Substitutions in a minibinder against a rhodanese-like protein

The target is the rhodanese-like domain-containing protein of Pseudomaricurvus sp. HS19.

Target sequence: MTFASEQWLPISVLMVLVYAFIWTEGRRGGPKLSIHAATRVINGGEAVVVDLREAKEYKAGHIVDAINLPYNTLKDKVSQLSTYKGKTLILVDKMGQHTGAAGRLLMGAGFSVQRLDGGISEWQNQNLPLVK

Starting binder sequence: PPSFREFLGRFAREEARRPGMSREEAIELARERVERFVAEHDDEEERQAALDFLEFYIRFLHA

Predicted structure:
């Protein structure tokens, strides 16, 4: 107790900096979008779903009107998204494992990005439909 | 009253029992189910979720 009470200012500053670092790392890929909110955003017509899964997984079932841009090709193919610059990109993958990194890359390129919480797995768990 | 998540699960099971339904029939049935859900709920968030789903489902049927 004595050490903490005598060092309250530097400890408090350190804790704020640690919290801010953890918080910003967790949010650098764009906000997470719940399944319900995703349908609302898609309905609005101002969003495009970008499916980061491999072509085989995309063809087996994807969200209606989603475009496929596999994560491993994203850096080389960002220019293919230029026609969507006025729209929000909703990033999806199988469970959300790559959407943070993809979001950071696309936000750095000037895109507005949101990420589907839980990916295609959660979409299916909630009984929402996919197209082939 | 059932939650929206429970509504979606039931919706999916009832869809599975009626394969081969025309697009128009599927839309009308979905509209009836959503309208019933909305009428049974006072929670604005639950009602809006169901309405957003209906609009999305119609888009899905036209894909």
């Amino acid at each position: 107790m004595t050490f903490a009470s005598e060092q309250w200012l530097p400890i408090s500053v350190l804790m704020v900096l640690v919290y801010a670092f953890i918080w910003t790392e967790g949010r650098r890929g764009g906000p997470k979008l719940s399944i319900h909110a995703a349908t609302r955003v898609i309905n609005g017509g101002e969003a495009v779903v970008v499916d980061l899964r491999e072509a085989k997984e995309y063809k087996a079932g994807h969200i209606v009107d989603a475009i496929n841009l596999p994560y491993n090709t994203l850096k080389d193919k960002v220019s293919q998204l230029s026609t969507y610059k006025g729209k929000t990109l909703i990033l999806v993958d199988k469970m959300g494992q790559h959407t943070g990194a993809a979001g950071r890359l696309l936000m750095g390129a000037g895109f507005s990005v949101q990420r589907l919480d839980g990916g295609i797995s959660e979409w299916q768990n909630q009984n929402l439909p996919l197209v082939k | 009253p059932p939650s929206f998540r429970e509504f979606l699960g039931r919706f999916a099971r009832e869809e599975a029992r009626r394969p081969g339904m025309s697009r128009e029939e599927a839309i009308e049935l979905a509209r009836e189910r959503v309208e019933r859900f909305v009428a049974e709920h006072d929670d604005e968030e639950e009602r809006q979720a169901a309405l957003d789903f209906l609009e999305f489902y119609i888009r899905f049927l036209h894909a």

Every structure and binding outcome described here is computed, and none has been measured.

The first mutant has leucine in place of Ala16, which has no stable target contact, and phenylalanine in place of Arg59, which hydrogen-bonds to the target's Ile42 backbone, touches Val64 and forms a salt bridge with Asp65. It is predicted to bind far less strongly than the parent sequence, the best design so far. No reliable complex emerges, plausibly because phenylalanine cannot pair with aspartate.

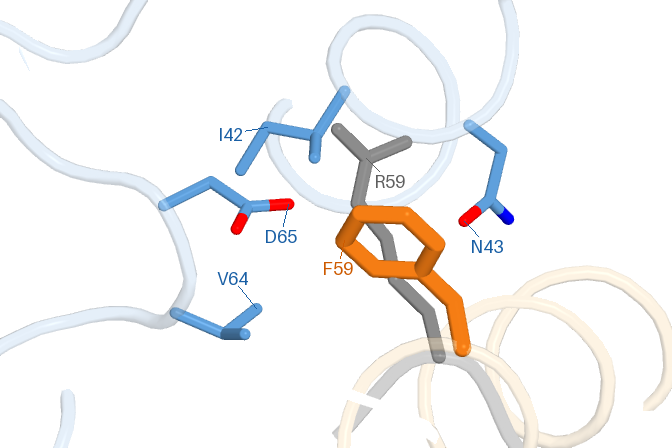
Phenylalanine (orange) in place of Arg59 (gray), overlaid on the parent pose beside target Ile42, Val64 and Asp65 (blue). Throughout, dashed lines are the polar contacts of just the one model drawn; only those that persist from model to model count as bonds in the text.

Serine replaces Phe56, which lies against target Thr39, Ile42, Ile63, Val64, Trp123 and Pro129, and leucine replaces the binder's peripheral Ala63. The binder ends up with far worse predicted binding and no dependable placement. Serine probably leaves this largely hydrophobic pocket unfilled.

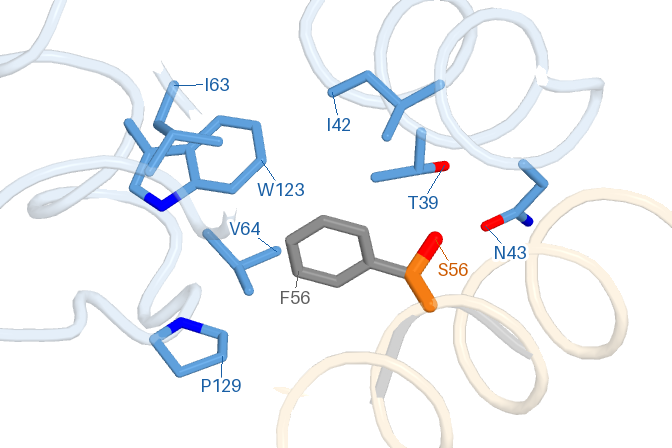
Serine in place of Phe56, overlaid near target Ile42, Trp123 and Pro129.

On helix 3, glutamine replaces Asp52, the salt-bridge partner of target Arg40; threonine replaces Glu55, beside target Asn43; and methionine replaces Phe60, which covers target Pro129, Leu130 and Val131. The computed verdict is strongly unfavorable. The binding mode is uncertain, and the lost charge pair is only one possible cause.

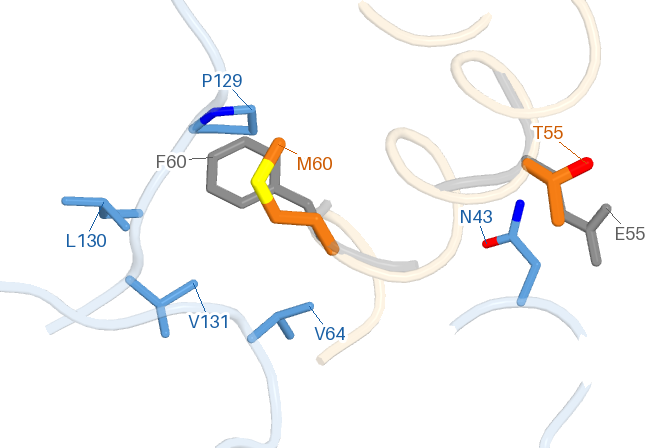
Methionine in place of Phe60 and threonine in place of Glu55, overlaid near target Asn43, Pro129 and Val131.

With glutamate in place of Asp52 and lysine in place of Glu55, residues that meet target Arg40 and Asn43, predicted binding is far worse than that of the parent sequence. The binder cannot be placed reliably. Glutamate preserves the charge, so its extra length or the nearby lysine may be responsible.

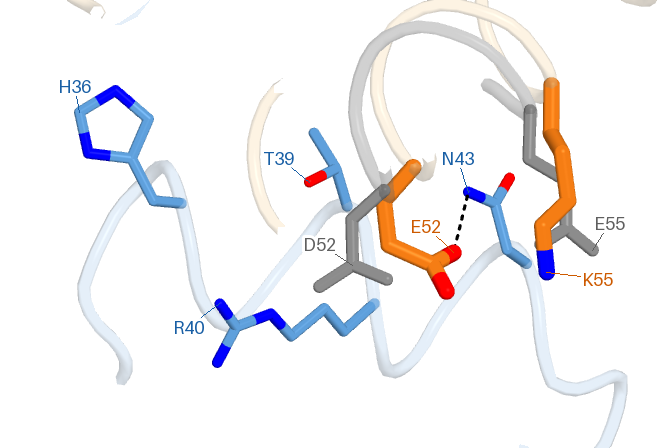
Glutamate in place of Asp52 and lysine in place of Glu55, near target Arg40 and Asn43.

Serine replaces Arg5, which pairs with target Glu122; aspartate replaces Ala49, against target His36; and leucine replaces Phe60, over target Pro129. Modelled engagement fades sharply. Without a credible complex, the three effects cannot be separated.

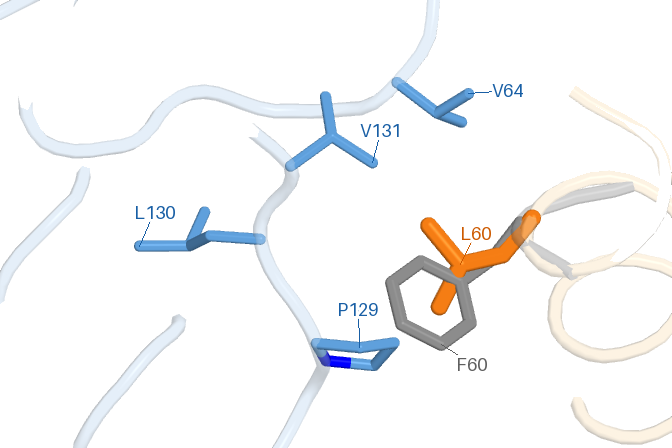
Leucine in place of Phe60, overlaid near target Pro129, Leu130 and Val131.

Histidine replaces both Phe4, which makes no persistent target contact, and Glu55, which rests on target Asn43. This mutant is predicted to bind more strongly and becomes the parent sequence. His4 finds no steady partner and His55 only grazes target Asn43, so the contacts leave the gain unexplained.

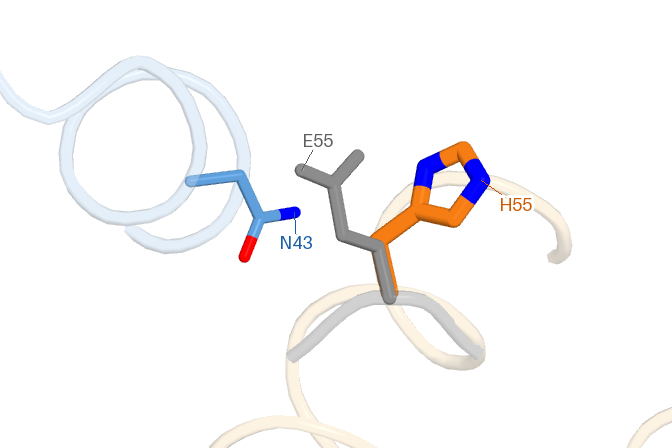
Histidine in place of Glu55, beside target Asn43.

Leucine replaces Arg59, still paired with target Asp65, and isoleucine replaces Phe60, over target Pro129 and Val131. Predicted binding ends up far worse, with no well-defined complex. Loss of the salt bridge is again a plausible cause.

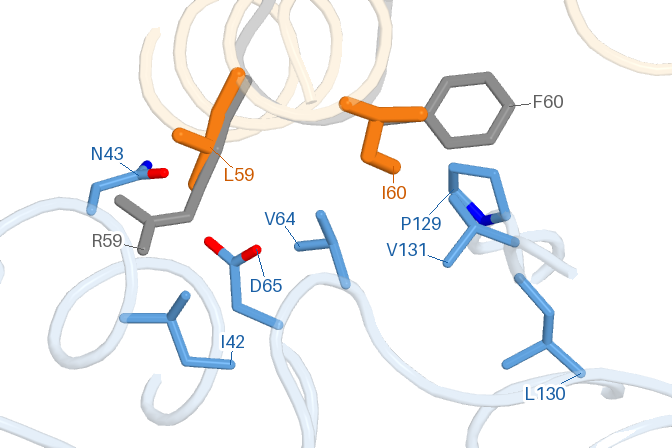
Leucine in place of Arg59 and isoleucine in place of Phe60, near target Asp65, Pro129 and Val131.

Isoleucine replaces Ala49, against target His36, while leucine replaces both Phe56, in the target's Trp123 pocket, and Phe60, over target Pro129 and Val131. The computed verdict is favorable, and all three substitutions are carried forward. Ile49 still meets target His36, Leu56 retains target Trp123 and Pro129, and Leu60 adds target Val64. On helix 1, His4 and Arg5 gain hydrogen bonds to target His36 and Asn125, respectively, although Arg5 loses its salt bridge. The aliphatic side chains may together seat the helices better.

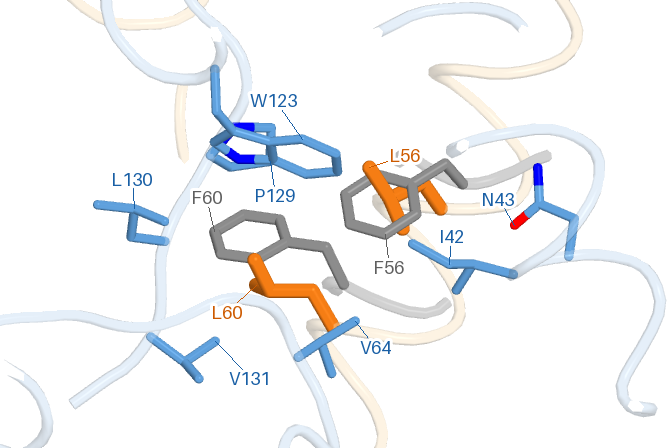
Leucine in place of Phe56 and Phe60, near target Val64, Trp123 and Pro129.

Lysine replaces Arg5, which contacts target Asn125, Gln126 and Asn127, and threonine replaces Ile49, against target His36. Predicted binding is worse than that of the parent sequence. Thr49 keeps its contact, but Lys5 retains only a backbone hydrogen bond to target Asn127, perhaps because it lacks arginine's broad array of donors.

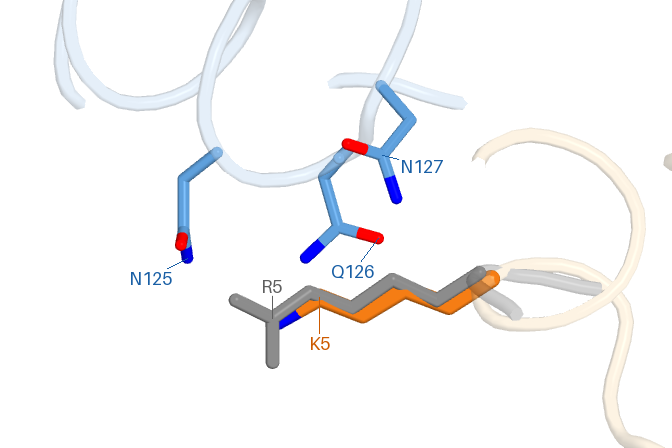
Lysine in place of Arg5, near target Asn125, Gln126 and Asn127.

Phenylalanine returns in place of His4 and alanine in place of Ile49, both neighbors of target His36, while serine replaces Arg59, the partner of target Asp65. Engagement is expected to fade greatly. No trustworthy pose remains, possibly because both ends of the interface lose support.

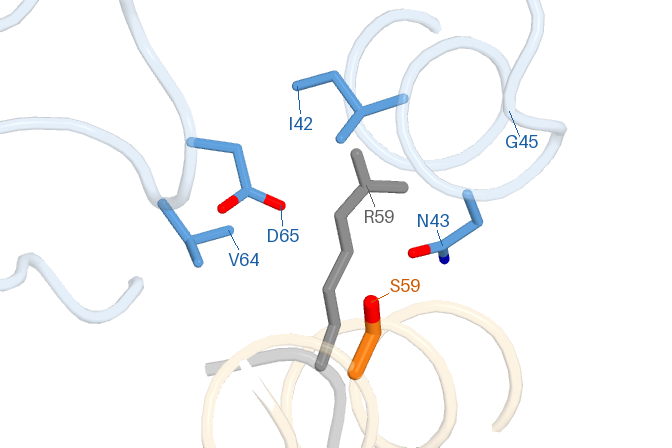
Serine in place of Arg59, overlaid near target Ile42, Val64 and Asp65.

Lysine replaces Leu8, against target Asn127; valine replaces Ile49, against target His36; and asparagine replaces His55, which brushes target Asn43. The mutant is predicted to bind about as strongly as the parent sequence, which is retained. Lys8 gains a hydrogen bond to the target's Gln126 backbone and contact with Leu128, but losses elsewhere, including the salt bridge from Glu45 to target Arg40, may offset this.

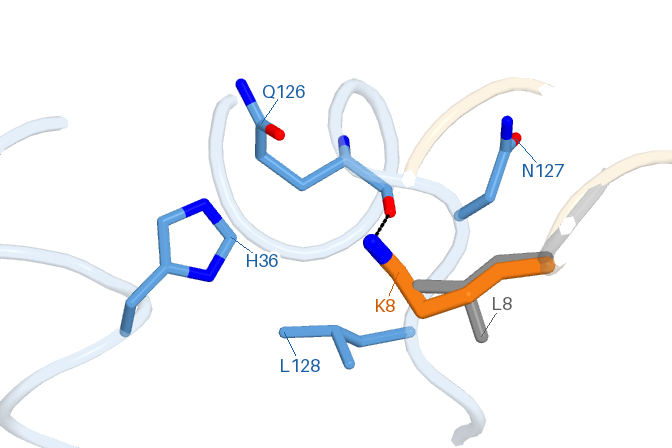
Lysine in place of Leu8, near target Gln126, Asn127 and Leu128.

Tryptophan replaces Gln48, which skims target Arg40, and tyrosine replaces Asp52, which pairs with it. The binder ends up binding far worse in the prediction, without a settled orientation. Bulky neutral rings probably complement this arginine less well than a carboxylate does.

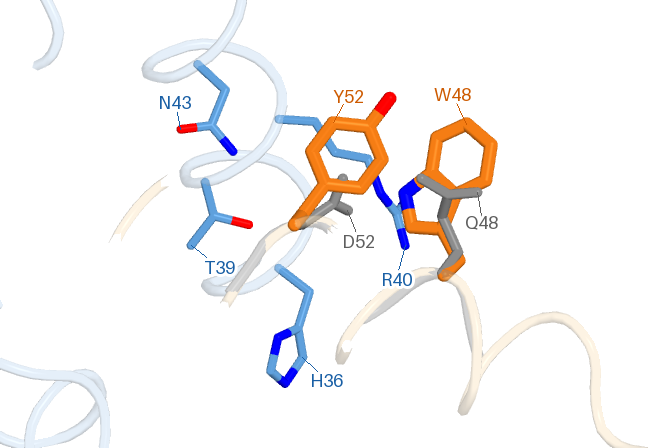
Tryptophan in place of Gln48 and tyrosine in place of Asp52, overlaid near target Arg40 and Asn43.

Phenylalanine replaces both Glu45, another partner of target Arg40, and Leu56, against target Trp123 and Pro129, while glutamine replaces His55, near target Asn43. The computed verdict is unfavorable. Phe56 additionally reaches target Ile42, Ile63 and Val64, and Gln55 rests on target Asn43, but Phe45 has no lasting contact. The lost salt bridge may outweigh the added packing.

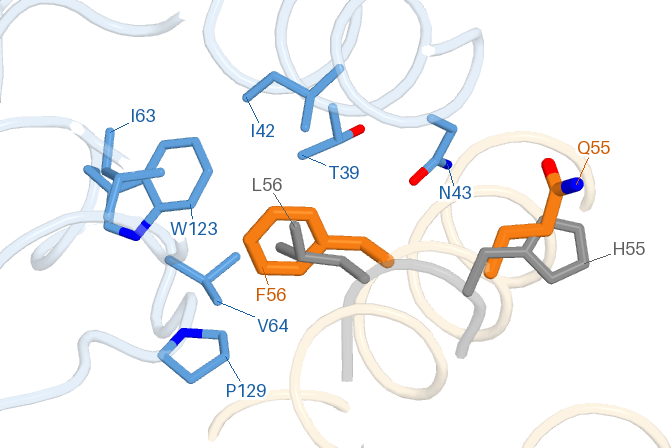
Phenylalanine in place of Leu56 and glutamine in place of His55, near target Ile42, Asn43 and Trp123.

Proline replaces Gly9, which grazes target Asn127; tyrosine replaces Ile49, against target His36; and asparagine replaces Leu56, against target Trp123. Predicted binding is far worse than that of the parent sequence, and the complex is poorly defined. Proline may disrupt helix 1, and asparagine probably suits the hydrophobic pocket poorly.

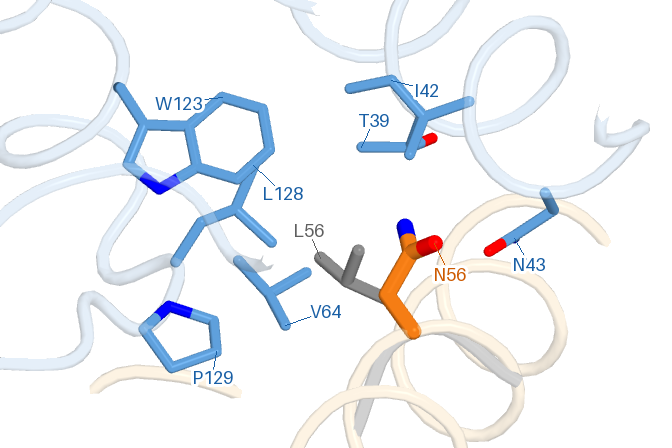
Asparagine in place of Leu56, overlaid near target Trp123 and Pro129.

Serine replaces Arg59, which bonds to target Ile42 and Asp65, and arginine replaces Leu60, over target Val64, Pro129 and Val131. Modelled engagement weakens greatly. Ser59 keeps only target Val64, and Arg60 lies across target Pro129, Leu130 and Val131. The likely costs are the missing polar bonds and a charge on a nonpolar surface.

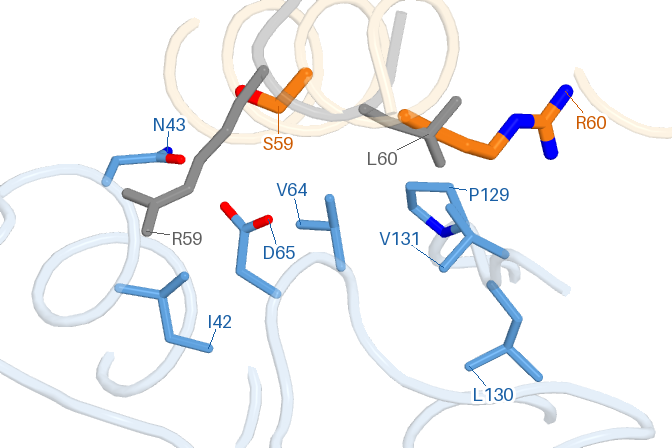
Serine in place of Arg59 and arginine in place of Leu60, near target Asp65, Pro129 and Val131.

Valine replaces Leu60 on that same surface, and serine replaces the binder's terminal Ala63, which scarcely reaches target Val64 and Asp65. The mutant is predicted to bind more strongly and becomes the parent sequence. Val60 keeps leucine's partners and Ser63 stays peripheral, while Ala12 regains target Asn127 and Arg5 shifts its hydrogen bonding to target Gln126. A smaller side chain may let the binder settle differently, though neither substitution is tested alone.

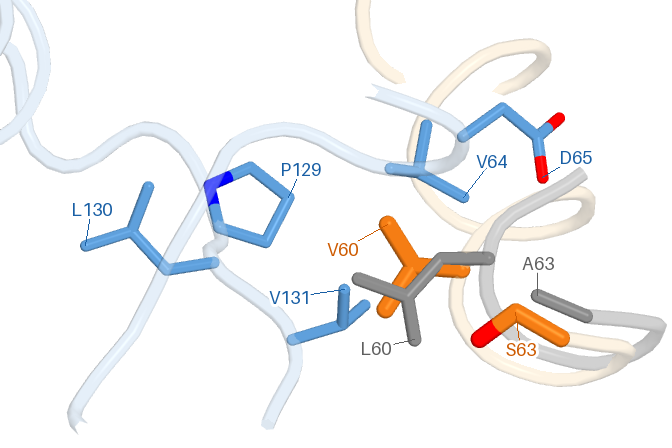
Valine in place of Leu60 and serine in place of Ala63, near target Val64, Pro129 and Val131.

Asparagine replaces Leu8, loosely adjacent to target His36 and Gln126 through Leu128, and aspartate replaces Phe53, against target Leu128 and Pro129. Predicted binding ends up far worse. Asn8 has no stable contact and Asp53 merely brushes target Thr39 and Leu128, suggesting a loss of hydrophobic support.

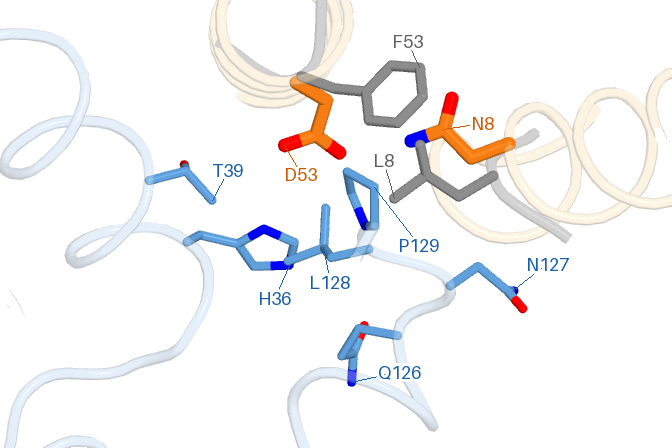
Asparagine in place of Leu8 and aspartate in place of Phe53, near target Leu128 and Pro129.

Glutamine replaces Leu8, at the edge of the target's Asn127 loop, and aspartate replaces Val60, over target Val64, Pro129 and Val131. The computed verdict is strongly unfavorable. Gln8 remains marginal, and Asp60 loses target Val64 while facing the other two residues, where shedding water from a carboxylate is probably costly.

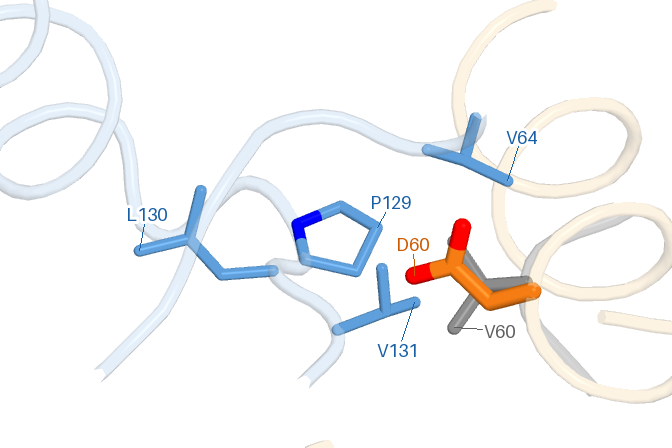
Aspartate in place of Val60, near target Val64, Pro129 and Val131.

The best design overall carries His4, Ile49, His55, Leu56, Val60 and Ser63. It has a confidently modelled interface and is predicted to bind far better than the starting binder.

Final binder sequence: PPSHREFLGRFAREEARRPGMSREEAIELARERVERFVAEHDDEEERQIALDFLHLYIRVLHS

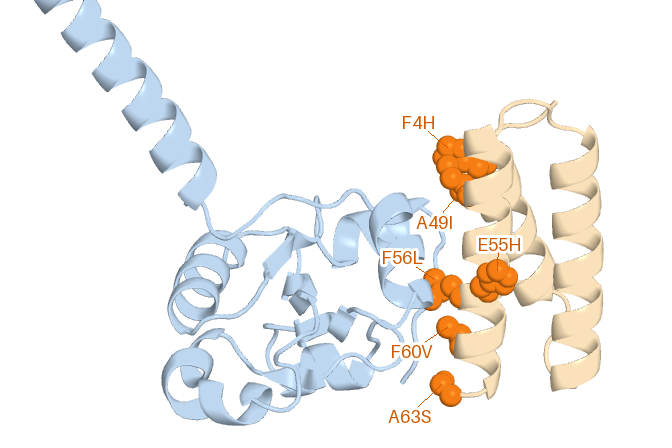
The final complex, with the target pale blue, the binder pale orange and the substituted side chains as orange spheres.

The predictions favor a binder whose helix 3 presents a hydrophobic face flanked by charge pairs. Phe53, Leu56 and Val60 cover the target's Val64, Trp123, Leu128, Pro129 and Val131, and aliphatic side chains suffice at binder positions 56 and 60. On one side, acidic Glu45 and Asp52 meet target Arg40; on the other, Arg59 reaches target Asp65 and the Ile42 backbone. Nonpolar Ile49 rests on target His36, while His4 and Arg5 supply hydrogen bonds to target His36 and Gln126. Although every mutant combines substitutions, the predictions argue against replacing Asp52 or Arg59, and against polar or charged side chains at binder positions 53, 56 and 60.